Substitutions in a minibinder against a Streptomyces pyridoxamine 5'-phosphate oxidase family protein

A histidine, with a flat ring that can both pack and form hydrogen bonds, is the most distinctive residue at this site on the target, a Streptomyces protein of the pyridoxamine 5'-phosphate oxidase family. It lies on a helical stretch, and a short strand and a loop bearing a glutamate complete the surface. The binder is a helical protein of 66 residues.

Target sequence: MKSDPAVTTPSSPAVSMPGRQMEELSADEALQLLGTVELGRIVFTRHALPAVRPVNHLLDAGDIIVQVQDGSTLAAVLAAQGDAGVVVAYEADVIDQGERLGWSVVATGYATVVTAPSEIERYGHLLQPWVEGTASGAIRIRPDIVTGFRLRESST

Starting binder sequence: QSALDIFKDAYAEHKEGKNVDLKEIIRSFSRVTRRQLLLELFDFVPEQDDPELKRIYDESVADYNQ

The predicted pose of the binder on its target:
């Protein structure tokens, strides 16, 4: 039997597949989910151009703490702004491409360099660089807008 | 409840002399949960002024970074 089975493949990313639906997350749910993973993407502006960098993070009392390498483009942008900080977006997700289930979260807010010595020590213990011996710092993102969605089975 | 609550309860039992392995309790959590616990223990450990607890904490951070 060599007949092709009927294949229904969605062609539009936003269109719900049979058995799938998109649920909008509350800000609190979205932030909680972001705290369950260690890797995300920081989006910032450098010389009027968008830049995206994968980074490690942790969540501390609703703030997103991000590891940044000394000498990186992001470190330079933040050093130039000092205490004023820069507006960034931070995205994290867990999406199983085969099952088309999971979630995605974006937090938008100001990023500033962590300068308090006790906080540098506290975060430095737990945000180790993947490359040994590389100096790194920490950045605090204070979420102002947090949005996200969950893809789940439509079973009711 | 929270990993911190679980650890504090175990620490109280440990101080009572019960056979509680605090290092293994920390290791029993997922990597992400263990990181959040260690973040919270950074403040808790010095407050106890307990050299044995400090040693367990330092070893647990080293283990997490392996």
């Amino acid at each position: 039997m060599k007949s092709d089975p009927a294949v229904t493949t969605p062609s539009s990313p936003a269109v719900s597949m049979p058995g799938r639906q998109m649920e909008e997350l509350s800000a609190d749910e979205a932030l909680q989910l972001l705290g369950t993973v260690e890797l995300g993407r920081i989006v910032f502006t450098r010389h009027a151009l968008p830049a995206v960098r994968p980074v490690n993070h942790l969540l501390d009392a609703g703030d997103i703490i991000v590891q940044v390498q000394d000498g990186s483009t992001l470190a330079a942008v933040l050093a130039a702004q000092g205490d004023a900080g820069v507006v960034v977006a931070y995205e994290a997700d867990v999406i199983d491409q085969g099952e088309r289930l999971g979630w995605s979260v974006v937090a938008t807010g100001y990023a500033t360099v962590v300068t308090a010595p006790s906080e540098i020590e506290r975060y430095g213990h737990l945000l180790q660089p993947w490359v040994e011996g590389t100096a790194s710092g920490a950045i605090r993102i204070r979420p102002d807008i947090v949005t996200g969605f969950r893809l789940r089975e439509s079973s009711t | 409840q929270s990993a911190l609550d679980i650890f504090k309860d175990a620490y109280a039992e440990h101080k009572e002399g019960k056979n509680v392995d605090l290092k293994e309790i920390i290791r029993s959590f997922s990597r992400v949960t263990r990181r959040q616990l260690l973040l919270e223990l950074f403040d808790f450990v010095p407050e106890q002024d307990d050299p044995e607890l400090k040693r367990i904490y330092d070893e647990s951070v080293a283990d997490y970074n392996q």

All structures and outcomes described here are predictions from a structural model and remain unverified by experiment.

The histidine is target H125, and its helical neighbours include E121, R122, Y123 and L126. The strand runs from H57 to D60, and the loop glutamate is E38. In the starting design, binder helix 3 lies across these features, while helix 4 reaches target E38, H125, L126 and Q128. Each mutant is made from, and compared with, the baseline, meaning the best design up to that point. Substitutions always refer to the binder.

Mutant 1. V32M and P46K both alter helix 3. V32 rests against target T36, V37 and E38, while P46 has no lasting contact with the target. The takeaway for this pair is that predicted binding improves greatly. M32 keeps T36 and E38 but leaves V37, and K46 stays clear of the target. Elsewhere, binder Y57 now packs against target H125 and hydrogen bonds to it, while binder R31 stops packing on E38. Methionine and lysine both suit a helix better than the residues they replace, so a better-formed helix 3 may be the cause, although the two effects cannot be separated. This mutant becomes the baseline.

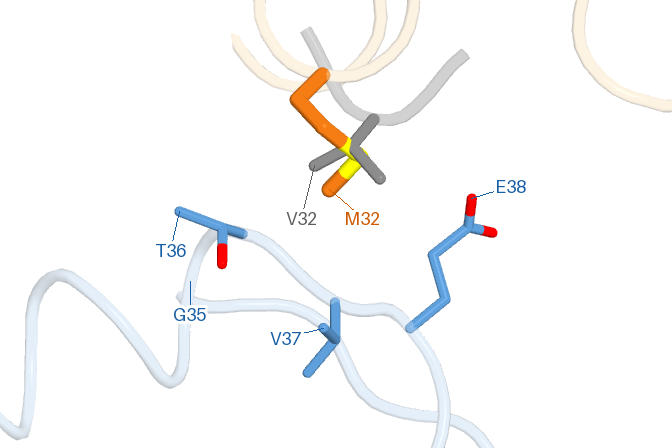
V32M beside target T36, V37 and E38, with the old side chain in gray, the new one in orange and target residues in blue. The close-ups each come from a single predicted structure, whose polar contacts are dashed; the description keeps to bonds found in a majority of the models.

Mutant 2. R35I, F42Y and V61I are made together. R35 hydrogen bonds to the backbone of target H57 and leans on L58; F42 lies against target E121, R122 and H125; V61 also touches H125. With these introduced, the predicted verdict is severe impairment. The model cannot place the binder with confidence, so there are no new contacts to inspect. A β-branched isoleucine may fit poorly at 35, or the extra bulk at 61 may crowd the histidine, but no single substitution can be blamed. The baseline stands.

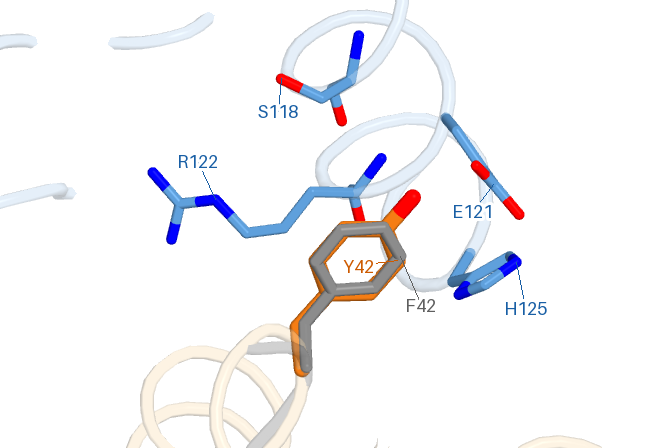
F42Y, laid onto the baseline pose, near target E121, R122 and H125.

Mutant 3. E16A in helix 1, F29Y in a loop and K46P in helix 3 replace residues that make no regular contact with the target. The result is probably a much worse binder, with no reliable docking position. Contacts do not explain this. Proline lacks the backbone NH used in helical hydrogen bonding, so its return at 46 may disturb helix 3, though either of the other changes could affect the fold. All three are discarded.

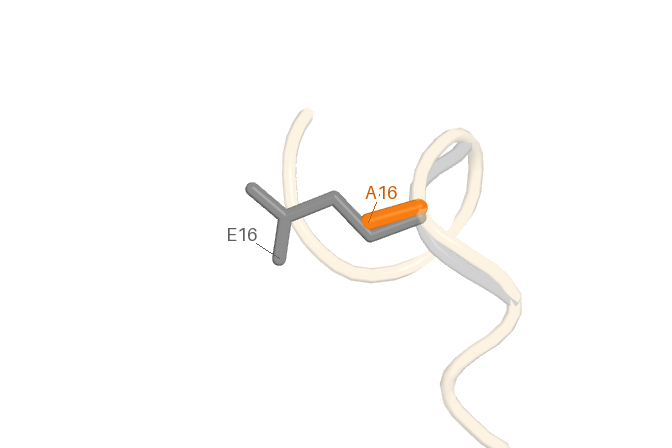
E16A, laid onto the baseline pose, with no target residue near enough to draw.

Mutant 4. R35Q replaces the arginine that hydrogen bonds to the backbone of target H57 and packs against L58. Predicted affinity for the target improves. Q35 keeps the L58 contact and gives up the hydrogen bond. In exchange, binder Q36 bonds to the backbone of target L59, and binder R31 resumes packing on E38. A shorter, uncharged side chain may let helix 3 settle more comfortably against the strand, showing that an individual hydrogen bond can be worth less than the fit of its neighbours. R35Q joins the baseline.

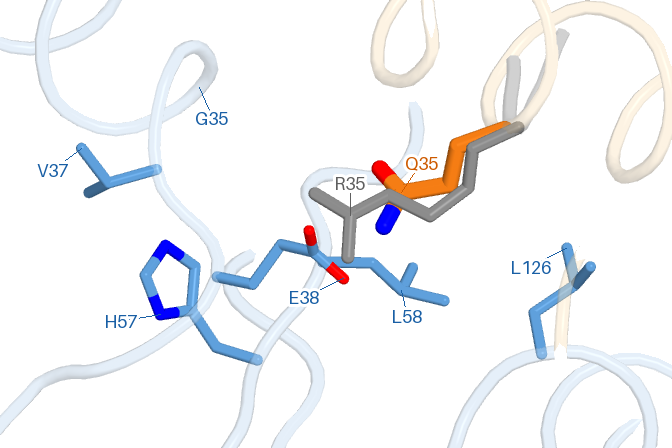
R35Q among target E38, H57, L58 and L126.

Mutant 5. F42Y adds a hydroxyl to the ring that lies against target E121, R122 and H125, and I56V shortens a helix 4 residue that does not engage the target. The computed effect on binding is about neutral. Y42 preserves the ring's packing and adds a hydrogen bond to E121, while V56 remains out of contact. An exposed carboxylate is already well solvated, so the new bond may do little more than replace one to water. Neither substitution is adopted here.

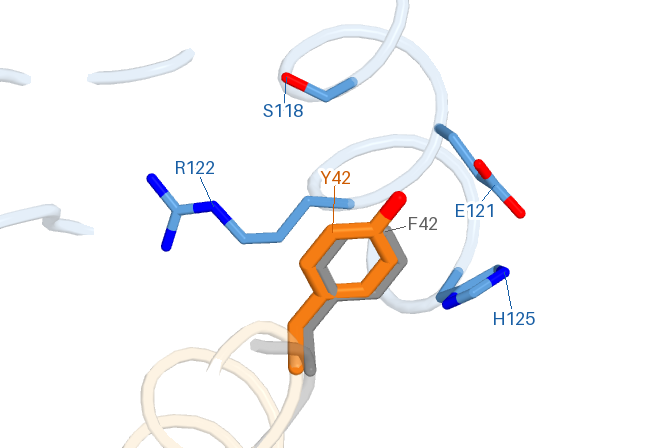
F42Y next to target S118, E121, R122 and H125.

Mutant 6. Q35K changes the glutamine resting on target L58, and F42I replaces the ring against target E121, R122 and H125. With both in place, the binder plausibly binds far worse, and its position on the target becomes uncertain. Lysine restores the positive charge removed in mutant 4, but arginine at 35 was compatible with docking, so charge alone is an unlikely explanation. Losing the broad aromatic face at 42 is a reasonable suspect, though it is not tested alone. The baseline is unchanged.

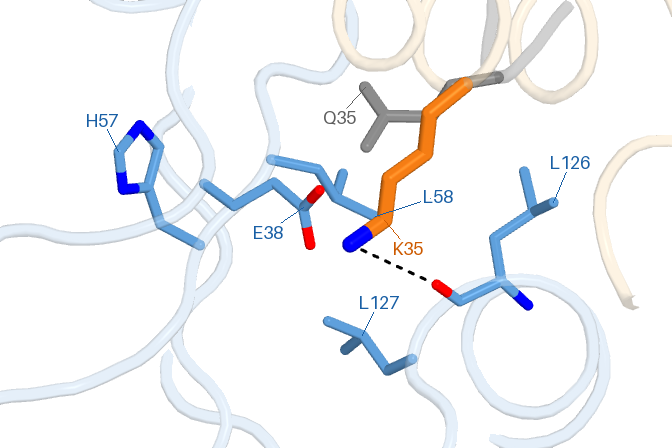
Q35K near target E38, H57, L58 and L126.

Mutant 7. L38F, L39A and F42Y alter the middle of helix 3. Binder L38 touches target L126, and F42 covers target E121, R122 and H125. Binder L39 nestles among target L58, D60, R122, Y123 and L126, and its backbone hydrogen bonds to R122. The takeaway is that modelled binding deteriorates sharply, leaving no trustworthy arrangement of the complex. Tyrosine at 42 was tolerated in mutant 5, so suspicion falls on the leucines: alanine would leave a cavity, and phenylalanine may crowd target L126. The mutant is set aside.

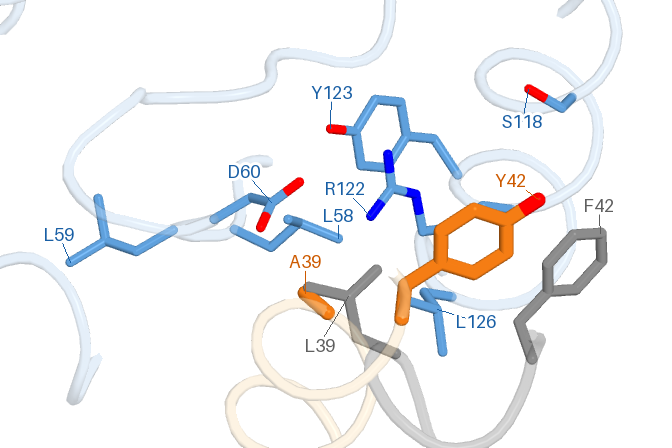
L39A and F42Y with target L58, D60, R122, Y123 and L126.

Mutant 8. L38I and L39D replace the same two leucines, the first against target L126 and the second in the pocket between the target's strand and helix. The predicted verdict is strong impairment, and the model settles on no dependable binding mode. Although aspartate might seem a partner for target R122, it would bury a charge among hydrophobic side chains and close to target D60. Branching at 38 may add to the cost. Both leucines stay in the baseline.

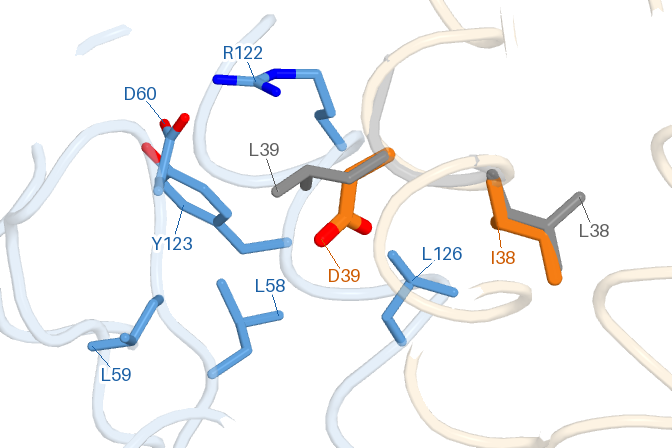
L39D and L38I, laid onto the baseline pose, near target L58, D60, R122 and L126.

Mutant 9. M32F, Y57R and N65M span both contacting helices. M32 packs on target T36 and E38, Y57 packs and hydrogen bonds with target H125, and N65 bonds to target Q128 and the backbone of H125 while also resting on Q128. This is probably a far weaker binder, and it cannot be docked convincingly. Methionine cannot reproduce the asparagine's hydrogen bonds, arginine lacks the tyrosine's ring, and phenylalanine is less adaptable than methionine. Any of these could be responsible, and none is retained.

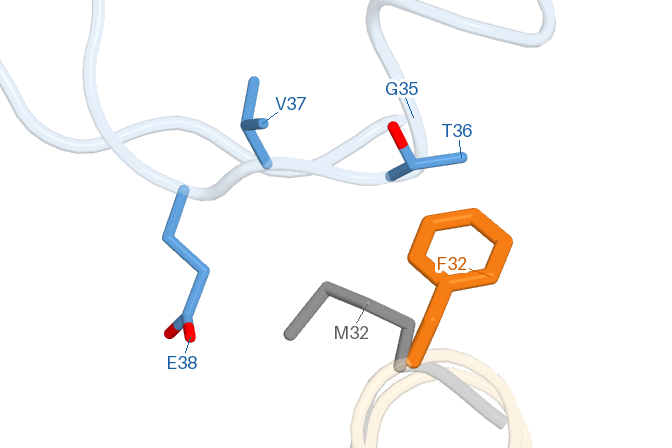
M32F, laid onto the baseline pose, beside target T36, V37 and E38.

Mutant 10. L4F is combined with F42Y and I56V. L4, in helix 1, and I56 have no stable target contacts, while F42 lies against target E121, R122 and H125. Affinity is predicted to improve. Y42 again keeps its packing and bonds to E121, and neither F4 nor V56 engages the target. Because mutant 5 carried the other two substitutions on the same baseline without benefit, the difference points to L4F, at least in their company. Contacts do not account for it, but the larger ring may improve packing within the binder. All three enter the baseline.

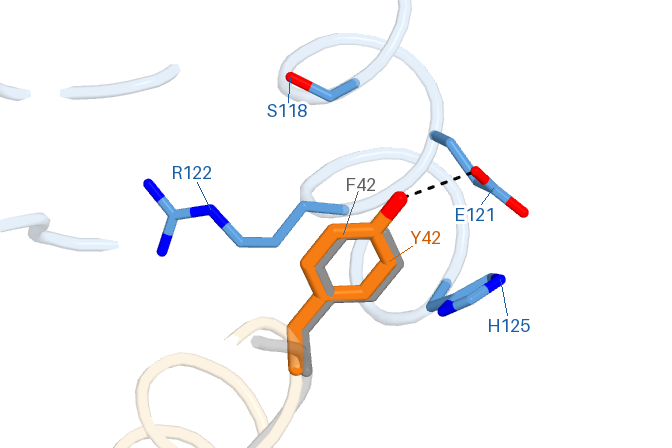
F42Y with target E121, R122 and H125.

Mutant 11. M32T shortens the residue against target T36 and E38, and L39F enlarges the one enclosed by target L58, D60, R122, Y123 and L126. The computed effect is strongly negative, with no credible placement of the binder. Phenylalanine remains hydrophobic but may be too wide and rigid for the pocket. Threonine, with less reach and a weaker preference for helices, could also contribute. The baseline is kept.

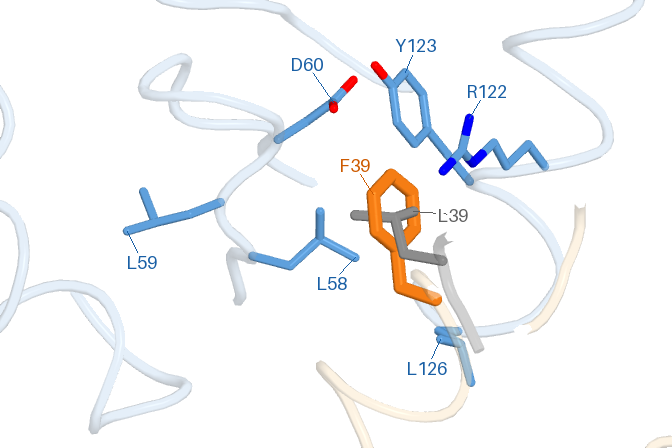
L39F among target L58, D60, R122, Y123 and L126.

Mutant 12. E13A in helix 1, with N19D and D49G in loops, changes polar residues that are not part of the interface. With these in place, the binder plausibly binds about as well as before. The replacements likewise make no persistent target contact, and these positions appear to tolerate the changes in charge and flexibility. They are not carried forward.

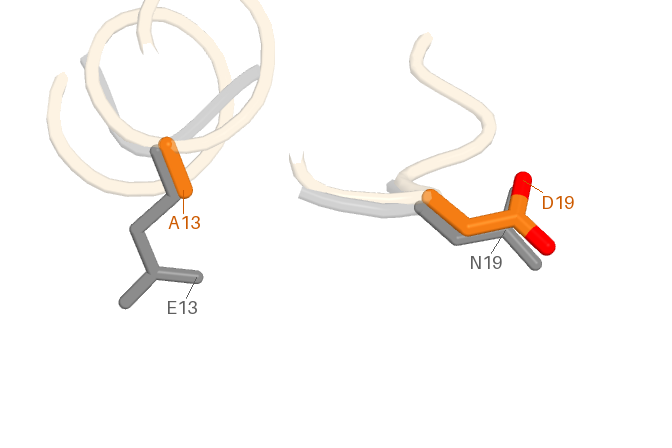
E13A and N19D, with no target residue within drawing distance.

Mutant 13. D5E and E13A modify two acidic residues of helix 1, neither of which holds a contact with the target. The takeaway is that predicted binding holds roughly steady. E5 and A13 also stay off the interface, and any gain in helix stability they offer seems too small to matter. The baseline remains that of mutant 10.

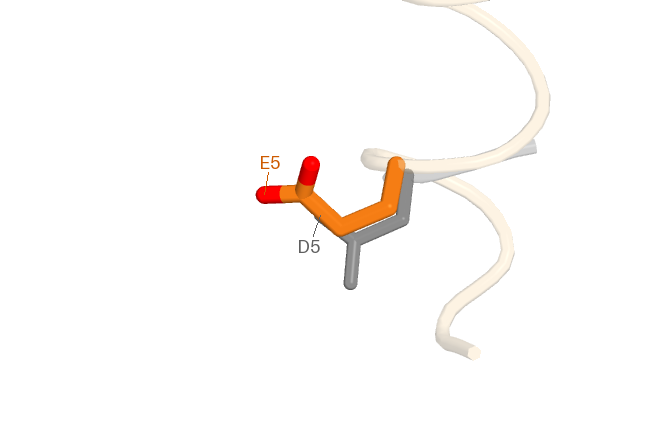
D5E, with no target residue close enough to show.

Mutant 14. M32F and L39Y put aromatic rings in place of the methionine on target T36 and E38 and the leucine between target L58 and L126. The modelled verdict is heavy impairment, and no well-defined complex emerges. Tyrosine would bring both extra bulk and a polar hydroxyl into a pocket that leucine already seems to fill. M32F also appeared in mutant 9, however, so its share of the loss remains open. Both are rejected.

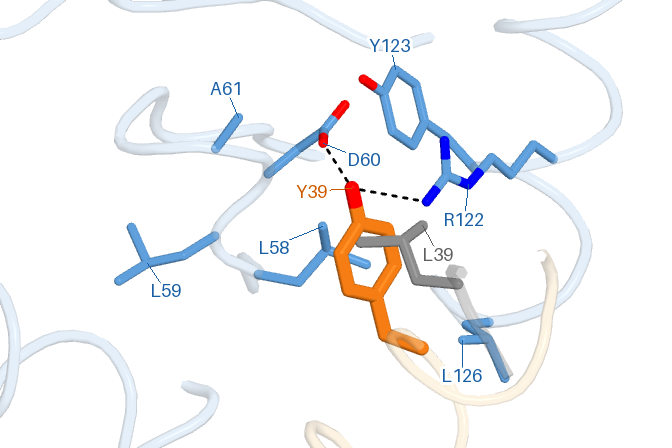
L39Y near target L58, D60, R122, Y123 and L126.

Mutant 15. Y42N, Y57S and Y64M replace three tyrosines. Y42 bonds to target E121 and covers E121, R122 and H125; Y57 bonds to and packs on H125; Y64 bonds to target E38 and touches L126. The product is probably a much poorer binder, whose orientation the model cannot establish. Asparagine and serine are polar but likely too short to stand in for the rings around H125, while methionine has no hydroxyl for E38. The individual costs are unknown, and the baseline keeps all three tyrosines.

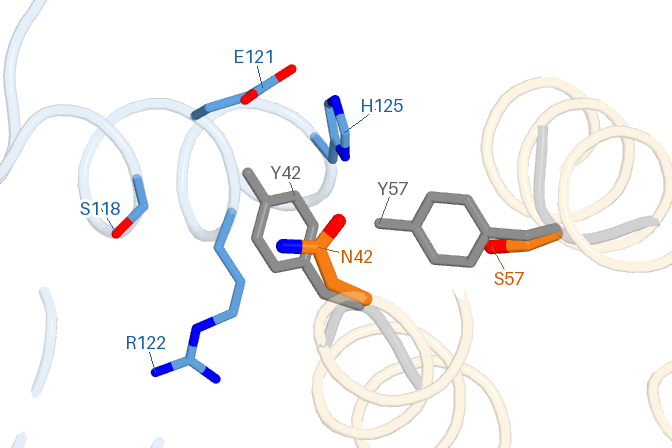
Y42N and Y57S, laid onto the baseline pose, with target E121, R122 and H125.

Mutant 16. L39A alone trims the leucine surrounded by target L58, D60, R122, Y123 and L126. Predicted affinity worsens greatly, and the binder no longer docks with any certainty. Alanine suits a helix and could still make the backbone hydrogen bond to R122, so the likely cause is an empty pocket. This substitution could by itself account for mutant 7, which therefore says little about L38F. L39 is retained.

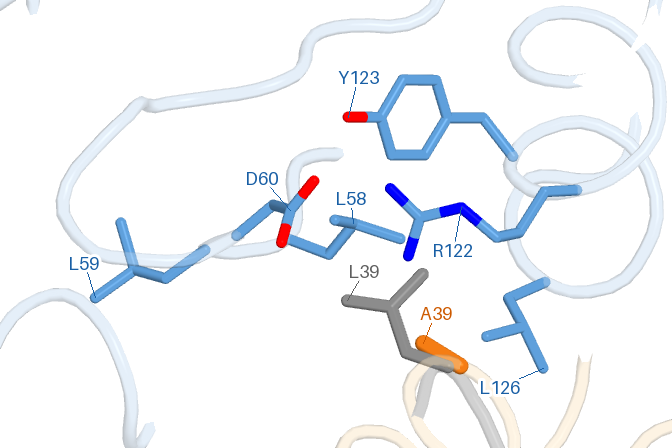
L39A, laid onto the baseline pose, among target L58, D60, R122, Y123 and L126.

Mutant 17. N65Y replaces the asparagine near the end of helix 4, which hydrogen bonds to the backbone of target H125 and packs on Q128. The computed effect is strongly negative, and the complex loses its defined geometry. A compact amide can meet the backbone at close range, whereas tyrosine carries its polar group at the far end of a bulky ring. Loss of that bond would also fit the result with methionine in mutant 9. N65 stays.

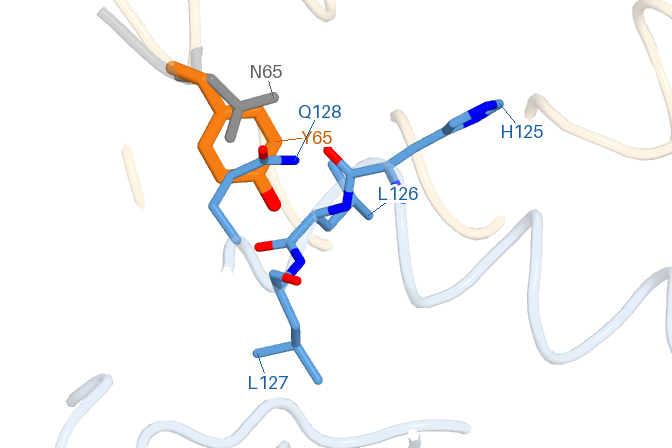
N65Y, laid onto the baseline pose, beside target H125, L126 and Q128.

Mutant 18. D5E alone lengthens a helix 1 side chain that has no sustained contact with the target. With it in place, the binder plausibly binds much the same. E5 keeps the negative charge and stays out of the interface, in agreement with mutant 13. The baseline does not change.

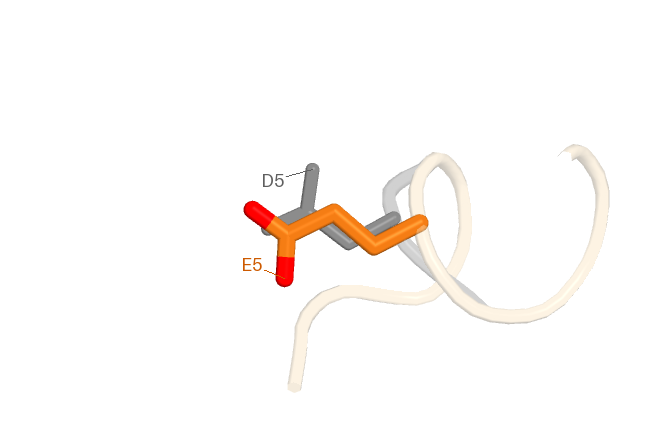
D5E, with no target residue near enough to be drawn.

The best design overall is mutant 10, which carries L4F, V32M, R35Q, F42Y, P46K and I56V. It is predicted to bind far better than the starting design, and its interface is modelled with confidence.

Final binder sequence: QSAFDIFKDAYAEHKEGKNVDLKEIIRSFSRMTRQQLLLELYDFVKEQDDPELKRVYDESVADYNQ

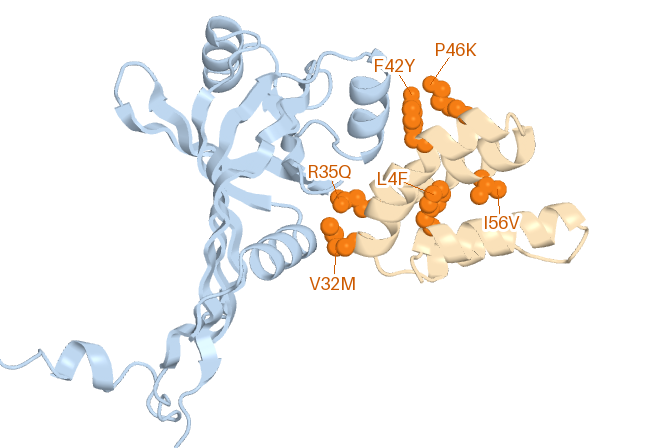
The final complex, with the target in pale blue, the binder in pale orange and side chains that differ from the start as orange spheres.

For this target, the predictions favor a leucine at binder position 39, filling the pocket formed by target L58, D60, R122, Y123 and L126, with binder L38 alongside on L126. They also favor asparagine at 65, reaching the backbone of target H125. These two positions have the clearest evidence, since a single substitution at either sharply lowers predicted binding. Around target H125, the favored arrangement has phenylalanine or tyrosine at binder position 42, tyrosine at 57 and valine at 61. Target E38 is met by a salt bridge from binder R31, a hydrogen bond from Y64 and packing from M32. Near the strand, glutamine is preferred to arginine at 35, although it holds no steady contact in the final model, where binder Q36 bonds to the backbone of target L59.

The predictions argue against shrinking position 39 or putting a bulky ring at 65. On weaker evidence from combined substitutions, they also disfavor a charge or a ring at 39, removal of the interface aromatics, and proline at 46. Away from the interface, the polar positions tested offer little, whereas phenylalanine at 4 is favored, perhaps because it supports the fold that presents helices 3 and 4 to the target.